Side-chain chemistry at a nanobody interface with FAM136A

A helical surface that mixes hydrocarbon with charge poses a chemical problem: a binder must cover the nonpolar side chains without depriving their polar neighbours of hydrogen bonds. The target here, protein FAM136A from flowering plants, offers such a surface, with leucines and methionines lying among glutamates, amides and arginine. Every structure and binding outcome below comes from computation rather than experiment.

Target sequence: MEHTGSMEERVVTDRIRRKLEEVNAAAQKHLAGVQDHVNFTMQQAYFKCAYECFDRRRSQEGINNCVENCSVPVLSANNVVETEMAKFQERLNRSLMVCQDKFEAAKLQKLKTHATEELESCVNRSIDDSIRVLPHLVDQIKSSLSIN

Starting nanobody: QVQLQESGGGLVQAGGSLRLSCAASERLYSLYDMGWFRQGPGKEREFAAAIDARDGSTYYADSVKGRFTISRDNDKNTVYLQMNSLKPDDTAVYYCAARLPIGVVSLTKERGYDYWGQGTQVTVSS

Predicted complex (target, then binder):
């Protein structure tokens, strides 16, 4: 009998885990163009730049420095994407913590079953709100990378 | 809020073993990817091991692969790092960390982890 509440929370947690997969799918969908641009267009530009570094007028050290400089745009683009997505994760996590606080308060005042349902509803709303932000966040990333 | 508390650190001789524990206070503990990071004297903090919340897949830095094992016990809201065949180079403060399993940022990068313990010291004498 002592495990009934723990089992209900485990079932809700599993549903929340599946809901979080919607965030991953949405992020992949909206970032697809950015990923393609970095992985193809910017990589192609890197190799063309690096190829042109091999010039008989340059010393070997000069060639190495030239090639190293060619990678800066790709490295910068990857850093922008990672930074912005880490901020997105942090904001969603803060929203989930608000839901957790409400859950604890509801347990002090209500039946466990109602508190658990309210937790799930709060989490689902936070996730859906975050998904709605994703296209705007990705537009911001594209602007930072000068992608149309 | 997710609160993480490491334990099990200490002094151990080279070749010895130690098991670190990280207890989590959050009821939604099983939602989080869990990781161990370490910072040696005069070094930057580096990835050691992680376990994916969704499928339980484990990941290890090359420097510890084969010697360290990460595992978790959802009943105790605890993640473990079993460290075998310890070397002096393993001397570090070990930090437990947690993140939501949103997969754009790699499990091996600390920037994706939002919750951190205070750390536990592991010292491996020669």
């Amino acid at each position: 009998m002592e495990h009934t509440g723990s089992m209900e929370e485990r079932v809700v947690t599993d549903r929340i885990r599946r809901k979080l997969e919607e965030v991953n799918a949405a992020a992949q969908k909206h970032l697809a163009g950015v990923q393609d641009h970095v992985n193809f267009t910017m990589q192609q530009a890197y190799f063309k730049c690096a190829y042109e570094c091999f010039d008989r007028r340059r010393s070997q050290e000069g060639i190495n420095n030239c090639v190293e400089n060619c990678s800066v745009p790709v490295l910068s683009a990857n850093n922008v994407v990672e930074t912005e997505m880490a901020k997105f994760q942090e904001r969603l996590n803060r929203s989930l913590m608000v839901c957790q606080d409400k859950f604890e308060a509801a347990k002090l005042q209500k039946l466990k079953t109602h508190a658990t349902e309210e937790l799930e509803s709060c989490v689902n709303r936070s996730i859906d709100d975050s998904i709605r932000v994703l296209p705007h966040l990705v537009d911001q990333i594209k602007s930072s990378l000068s992608i149309n | 809020q997710v609160q993480l508390q490491e334990s099990g650190g200490g002094l151990v001789q080279a070749g010895g073993s130690l098991r670190l524990s990280c207890a989590a206070s959050e009821r939604l503990y099983s939602l989080y990817d869990m990781g161990w990071f370490r910072q040696g004297p005069g070094k930057e903090r580096e990835f050691a091991a992680a376990i994916d919340a969704r499928d339980g897949s484990t990941y290890y830095a090359d420097s510890v692969k084969g010697r360290f094992t990460i595992s978790r016990d959802n009943d105790k809201n605890t993640v473990y790092l079993q460290m075998n065949s310890l070397k002096p180079d393993d001397t570090a403060v070990y930090y437990c960390a947690a993140r939501l399993p949103i997969g754009v940022v790699s499990l091996t990068k600390e920037r994706g982890y939002d919750y951190w313990g205070q750390g536990t010291q592991v010292t491996v004498s020669s």

Residues are numbered sequentially along each chain, without an antibody numbering scheme. Mutations are always in the binder, whose loops are CDR1, CDR2 and CDR3. Each candidate derives from the running best, initially the starting nanobody, and is compared with it.

1. With leucine in place of Pro101, aspartate in place of Gly112 and phenylalanine in place of Tyr115, all in CDR3, predicted binding is severely impaired. Originally, the Pro101 backbone hydrogen-bonds to target Asn24 and Tyr115 to target Asn93, while Gly112 grazes target Gln89. Phenylalanine lacks tyrosine's hydroxyl, but the model finds no reliable placement for this candidate, and the three effects cannot be separated.

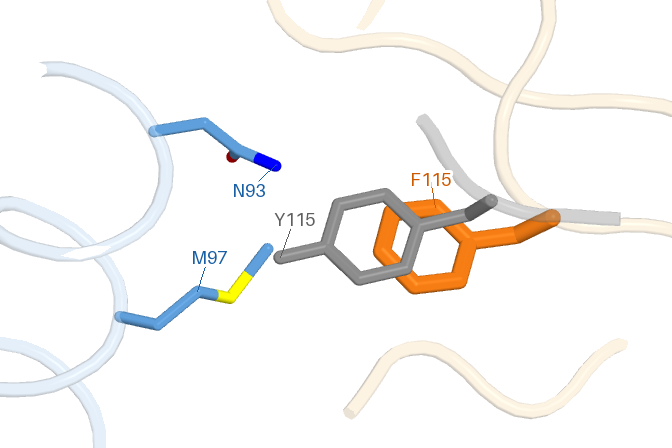
Phenylalanine in place of Tyr115 beside target Asn93 and Met97, with the old side chain gray, the new one orange and target residues blue. The close-ups each come from a single predicted structure, whose polar contacts are dashed; some don't hold up in repeat predictions, and the text doesn't count them.

2. According to the structural model, phenylalanine in place of Pro101 increases binding. Proline's backbone bond to target Asn24 gives way to packing against target Arg17, Leu20 and Glu21, and the backbone of binder Ala53 gains a bond to that arginine. The broad ring plausibly covers both the leucine and the hydrocarbon stems of its charged neighbours. This candidate becomes the running best.

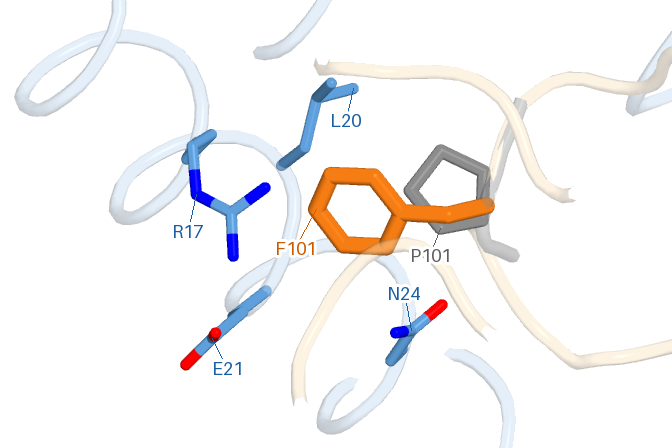
Phenylalanine in place of Pro101, with target Arg17, Leu20, Glu21 and Asn24.

3. Carrying leucine in place of Val105 in CDR3, the nanobody is probably a weaker binder. Leucine retains valine's contacts with target Met85 and Ala86 and also reaches target Glu82, but several contacts in CDR1 and CDR2 lapse. The longer side chain may unsettle the overall fit.

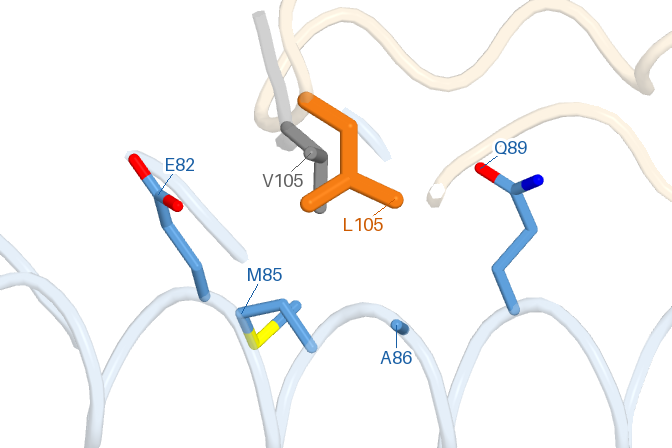
Leucine in place of Val105, with target Glu82, Met85, Ala86 and Gln89.

4. Asparagine in place of Gly112: predicted binding deteriorates sharply. A faint contact with target Gln89 becomes a backbone hydrogen bond, while binder Ile102 loses its hold on target Val23. Glycine may permit a conformation that this version of the loop needs, though the contacts hardly explain so large a loss.

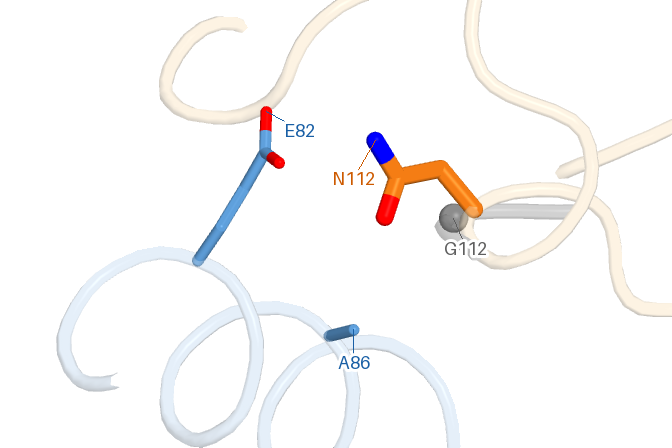
Asparagine in place of Gly112, with target Glu82 and Ala86.

5. For valine in place of Leu31 in CDR1, tyrosine in place of Phe101 and alanine in place of Ile102, the computed verdict is a loss. Valine still meets target Arg17 and Leu20, and tyrosine trades packing on Arg17 for hydrogen bonds to target Glu21 and Asn24. Alanine largely vacates isoleucine's place against target Val23, Gln89 and Leu92. Reduced nonpolar coverage could contribute, but no mutation is isolated.

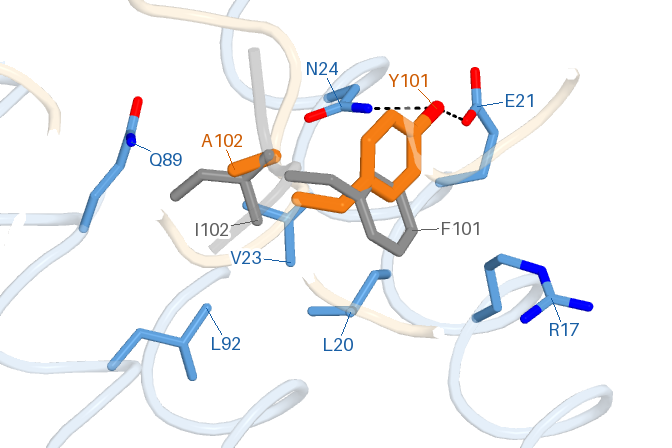
Tyrosine in place of Phe101 and alanine in place of Ile102, with target residues including Leu20, Glu21, Val23, Asn24 and Gln89.

6. Under isoleucine in place of Leu28 in CDR1, with lysine in place of Arg111 and asparagine in place of Asp114 in CDR3, modelled binding is impaired. Position 28 remains peripheral, and lysine preserves arginine's hydrogen bonds to target Asn79 and Thr83. Asparagine replaces a like-charge encounter with target Glu90 by a hydrogen bond. These local changes look benign and leave the loss unexplained, although contacts from binder Arg27, Tyr32 and Ala53 lapse.

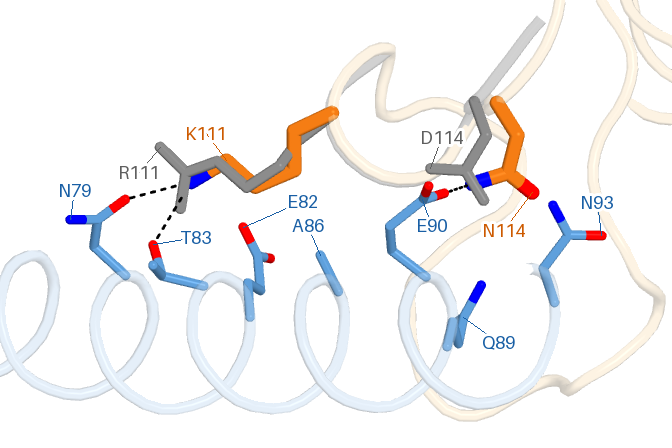
Lysine in place of Arg111 and asparagine in place of Asp114, with target residues including Asn79, Thr83, Glu90 and Asn93.

7. In the structural model, glycine in place of Leu100 in CDR3 greatly decreases binding. Leucine rests against target Leu20, Leu92, Asn93 and Leu96, spanning two helical segments. With glycine, no dependable arrangement of the complex emerges, suggesting that leucine is a hydrophobic anchor.

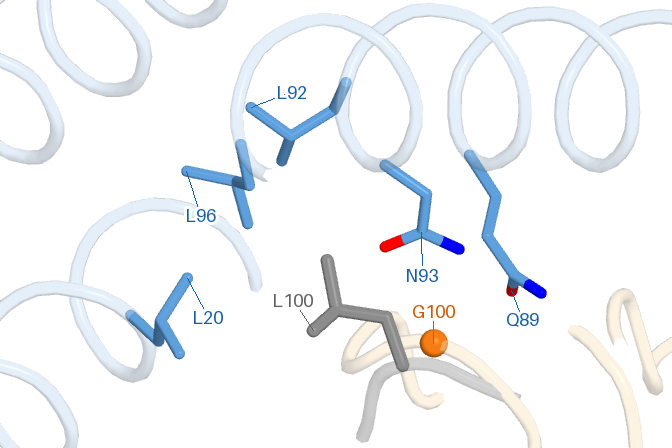
Glycine in place of Leu100, with target Leu20, Gln89, Leu92, Asn93 and Leu96.

8. Carrying serine in place of Ala53 in CDR2, and prolines in place of Phe101 and Val104, the candidate is expected to bind more weakly. Position 53 loses its backbone bond to target Arg17, and position 101 exchanges its ring packing for the earlier bond to target Asn24. Pro104 keeps valine's contact with target Met85 and adds the target's Leu31. Undoing the earlier phenylalanine gain probably contributes, and the effect of Pro104 remains unknown.

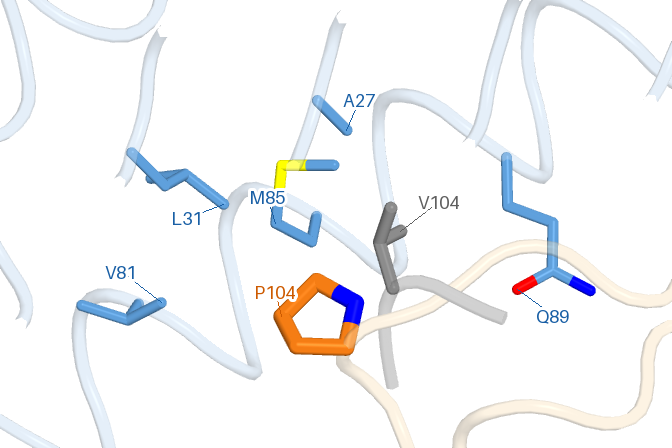
Proline in place of Val104, with target Ala27, Leu31, Val81, Met85 and Gln89.

9. Serine in place of Ile102: predicted binding holds steady. Serine keeps the contact with target Gln89 but relinquishes target Val23 and Leu92. New backbone bonds, from binder Phe101 to target Gln89 and binder Gly103 to target Gln28, may compensate. A large nonpolar side chain seems dispensable here, and the running best is unchanged.

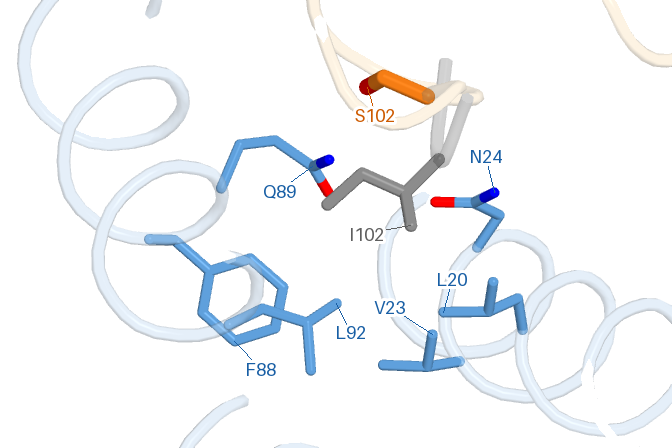
Serine in place of Ile102, with target residues including Val23, Gln89 and Leu92.

10. For tyrosine in place of Arg54 in CDR2, the computed verdict is a heavy loss. Both residues lie against target Glu21, and tyrosine even adds a hydrogen bond to it. Removing a positive charge beside this acid may be the cost, which a neutral hydroxyl would not repay.

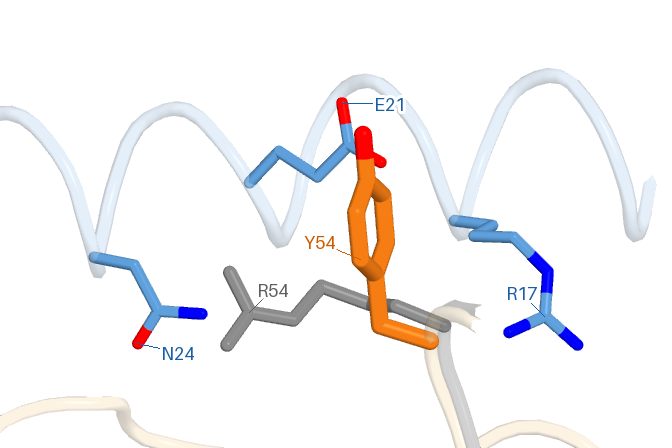
Tyrosine in place of Arg54, with target Arg17, Glu21 and Asn24.

11. Predicted binding with leucine in place of Phe101 is severely impaired. Leucine retains target Leu20 but reaches neither Arg17 nor Glu21, and binder Arg111 loses its bond to target Asn79. Hydrophobicity alone appears insufficient: a flat ring may suit this surface better than a branched chain.

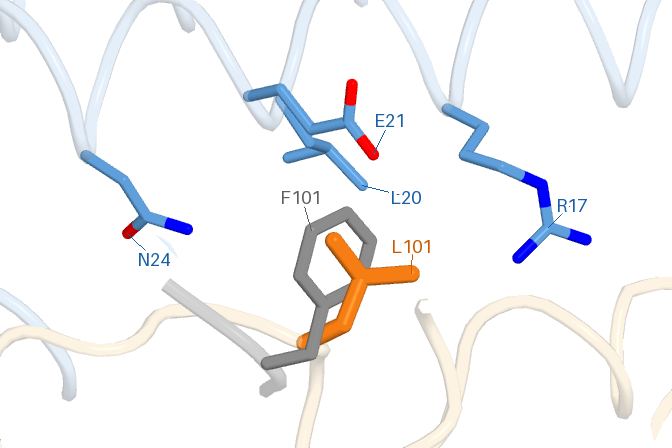
Leucine in place of Phe101, with target Arg17, Leu20, Glu21 and Asn24.

12. According to the model, serine in place of Ala53, now alone, decreases binding. The backbone bond to target Arg17 fades to a marginal contact, and binder Leu100 disengages from target Leu20 and Leu92. Even an added hydroxyl may therefore shift the binder, an effect that could also contribute in candidate 8.

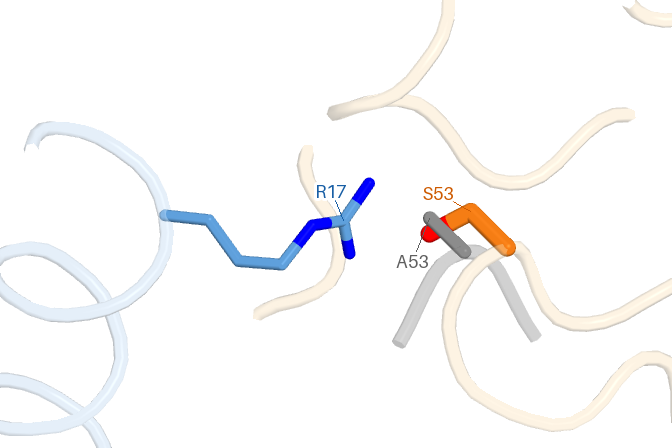
Serine in place of Ala53, with target Arg17.

13. Carrying proline in place of Leu28, tyrosine in place of Phe101 and tyrosine in place of Lys109 in CDR3, the candidate probably binds no differently from the running best. Position 28 loses its faint contacts, and Tyr101 only skims the patch that phenylalanine covers. Whereas lysine brushes target Glu82, Tyr109 packs against Glu82 and Ala86 and bonds to Thr83, as binder Arg111 loses its hydrogen bonds. Gains and losses may cancel, and nothing is carried forward.

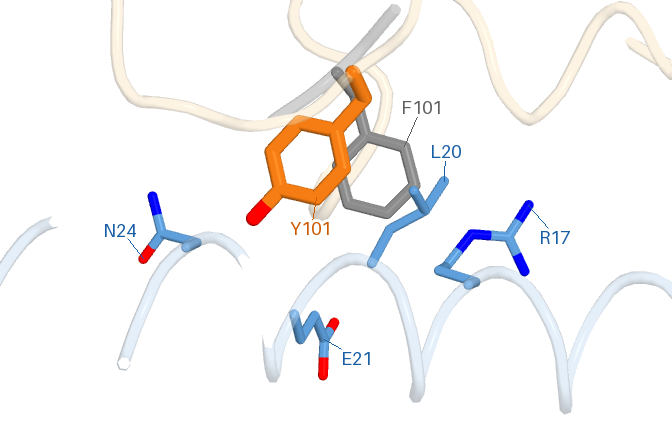
Tyrosine in place of Phe101, with target Arg17, Leu20, Glu21 and Asn24.

14. Lysine in place of Arg99, asparagine in place of Gly112 and histidine in place of Asp114, all in CDR3: predicted binding improves. Positions 99 and 112, formerly just grazing target Gln89, now hydrogen-bond to it, and Asn112 also bonds to target Glu82. Histidine removes the like-charge pairing with target Glu90, bonds to Gln89 and Glu90, and packs against both and Asn93. This polar network plausibly outweighs the packing lost by binder Phe101 and Ile102. Asn112 alone is strongly unfavourable in candidate 4, so the credit belongs to the combination, which becomes the running best.

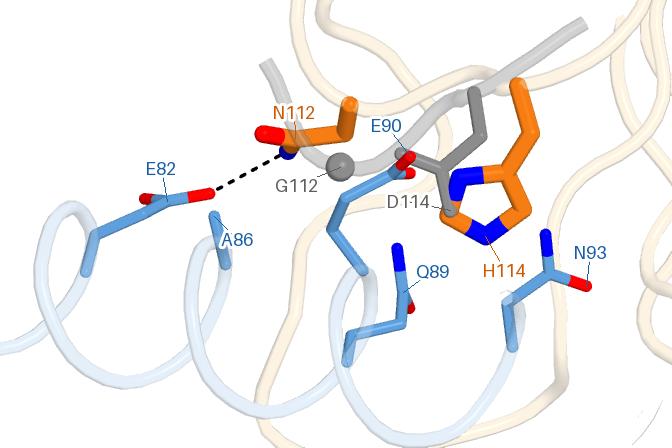
Histidine in place of Asp114 and asparagine in place of Gly112, with target Glu82, Ala86, Gln89, Glu90 and Asn93.

15. For arginine in place of Ser106 in CDR3, the computed verdict is neutral. A salt bridge to target Glu82 replaces serine's backbone bond, and binder Arg54 gains one to target Glu21. However, binder Lys109 loses its own bridge to Glu82, suggesting that this acid merely changes partners. Serine is retained.

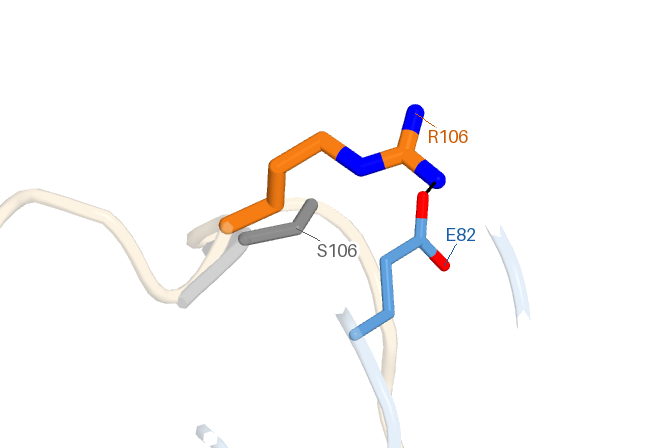
Arginine in place of Ser106, with target Glu82.

16. Modelled binding under lysine in place of Arg27 in CDR1 is preserved. Lysine keeps the salt bridge to target Glu9 and the packing on target Phe103, losing only target Leu119. Either long, positive side chain seems adequate, and arginine stays.

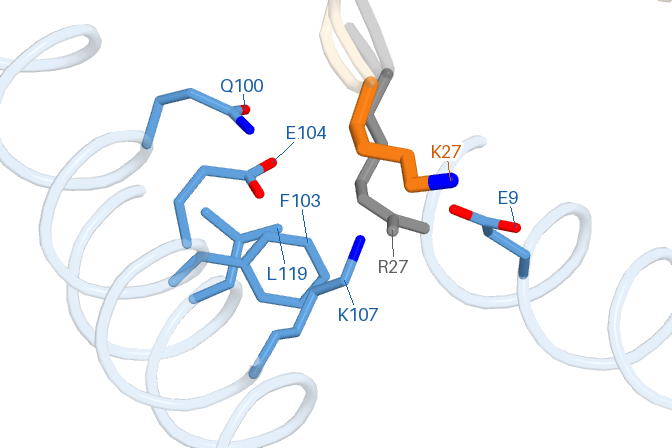
Lysine in place of Arg27, with target residues including Glu9, Phe103 and Leu119.

17. According to the model, methionine in place of Leu28, tyrosine in place of Leu100 and leucine in place of His114 together greatly decrease binding. Methionine turns marginal contacts into packing on target Ile16 and Leu119, but the binder shifts position. Tyr100 retains only target Leu96 among leucine's partners, and Leu114 rests on target Asn93 and Met97, unable to replace histidine's bonds to Gln89 and Glu90. Disruption of either the anchor or the polar network could be responsible.

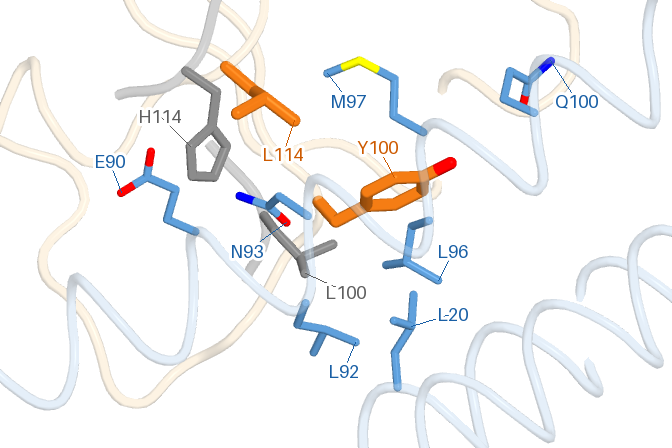
Tyrosine in place of Leu100 and leucine in place of His114, with target residues including Leu20, Glu90, Leu92, Asn93 and Leu96.

The best design overall is candidate 14, which carries Lys99, Phe101, Asn112 and His114. Its interface is modelled with confidence, and it is predicted to bind far better than the starting nanobody.

Final nanobody: QVQLQESGGGLVQAGGSLRLSCAASERLYSLYDMGWFRQGPGKEREFAAAIDARDGSTYYADSVKGRFTISRDNDKNTVYLQMNSLKPDDTAVYYCAAKLFIGVVSLTKERNYHYWGQGTQVTVSS

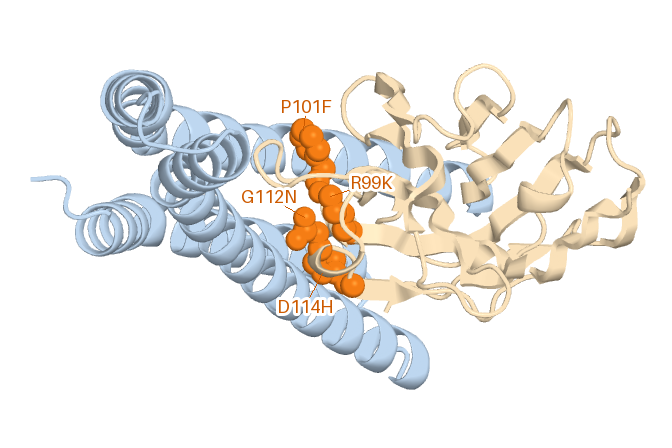
The final complex, with the target pale blue, the binder pale orange and the side chains that differ from the start as orange spheres.

The predictions favour a nonpolar centre with well-matched polar surroundings. Binder Leu100 fits among target Leu20, Leu92 and Leu96, supported by binder Leu31 on target Ile16 and Leu20, and by binder Val104 and Val105 on target Met85. Phenylalanine is preferred at binder position 101, although in the final complex it lies against target Asn24 rather than its earlier partners. Around this centre, the predictions favour Lys99, Asn112 and His114 together as hydrogen-bonding partners for target Glu82, Gln89 and Glu90, and positive side chains at binder positions 27 and 54, facing target Glu9 and Glu21. Binder Tyr32 and Tyr115 keep their bonds to target Asn93, while position 102 tolerates serine. The changes to avoid in the binder are glycine at 100, leucine at 101 or 105, serine at 53, tyrosine at 54 and asparagine at 112 on its own, and a further positive charge at 106 offers no predicted benefit.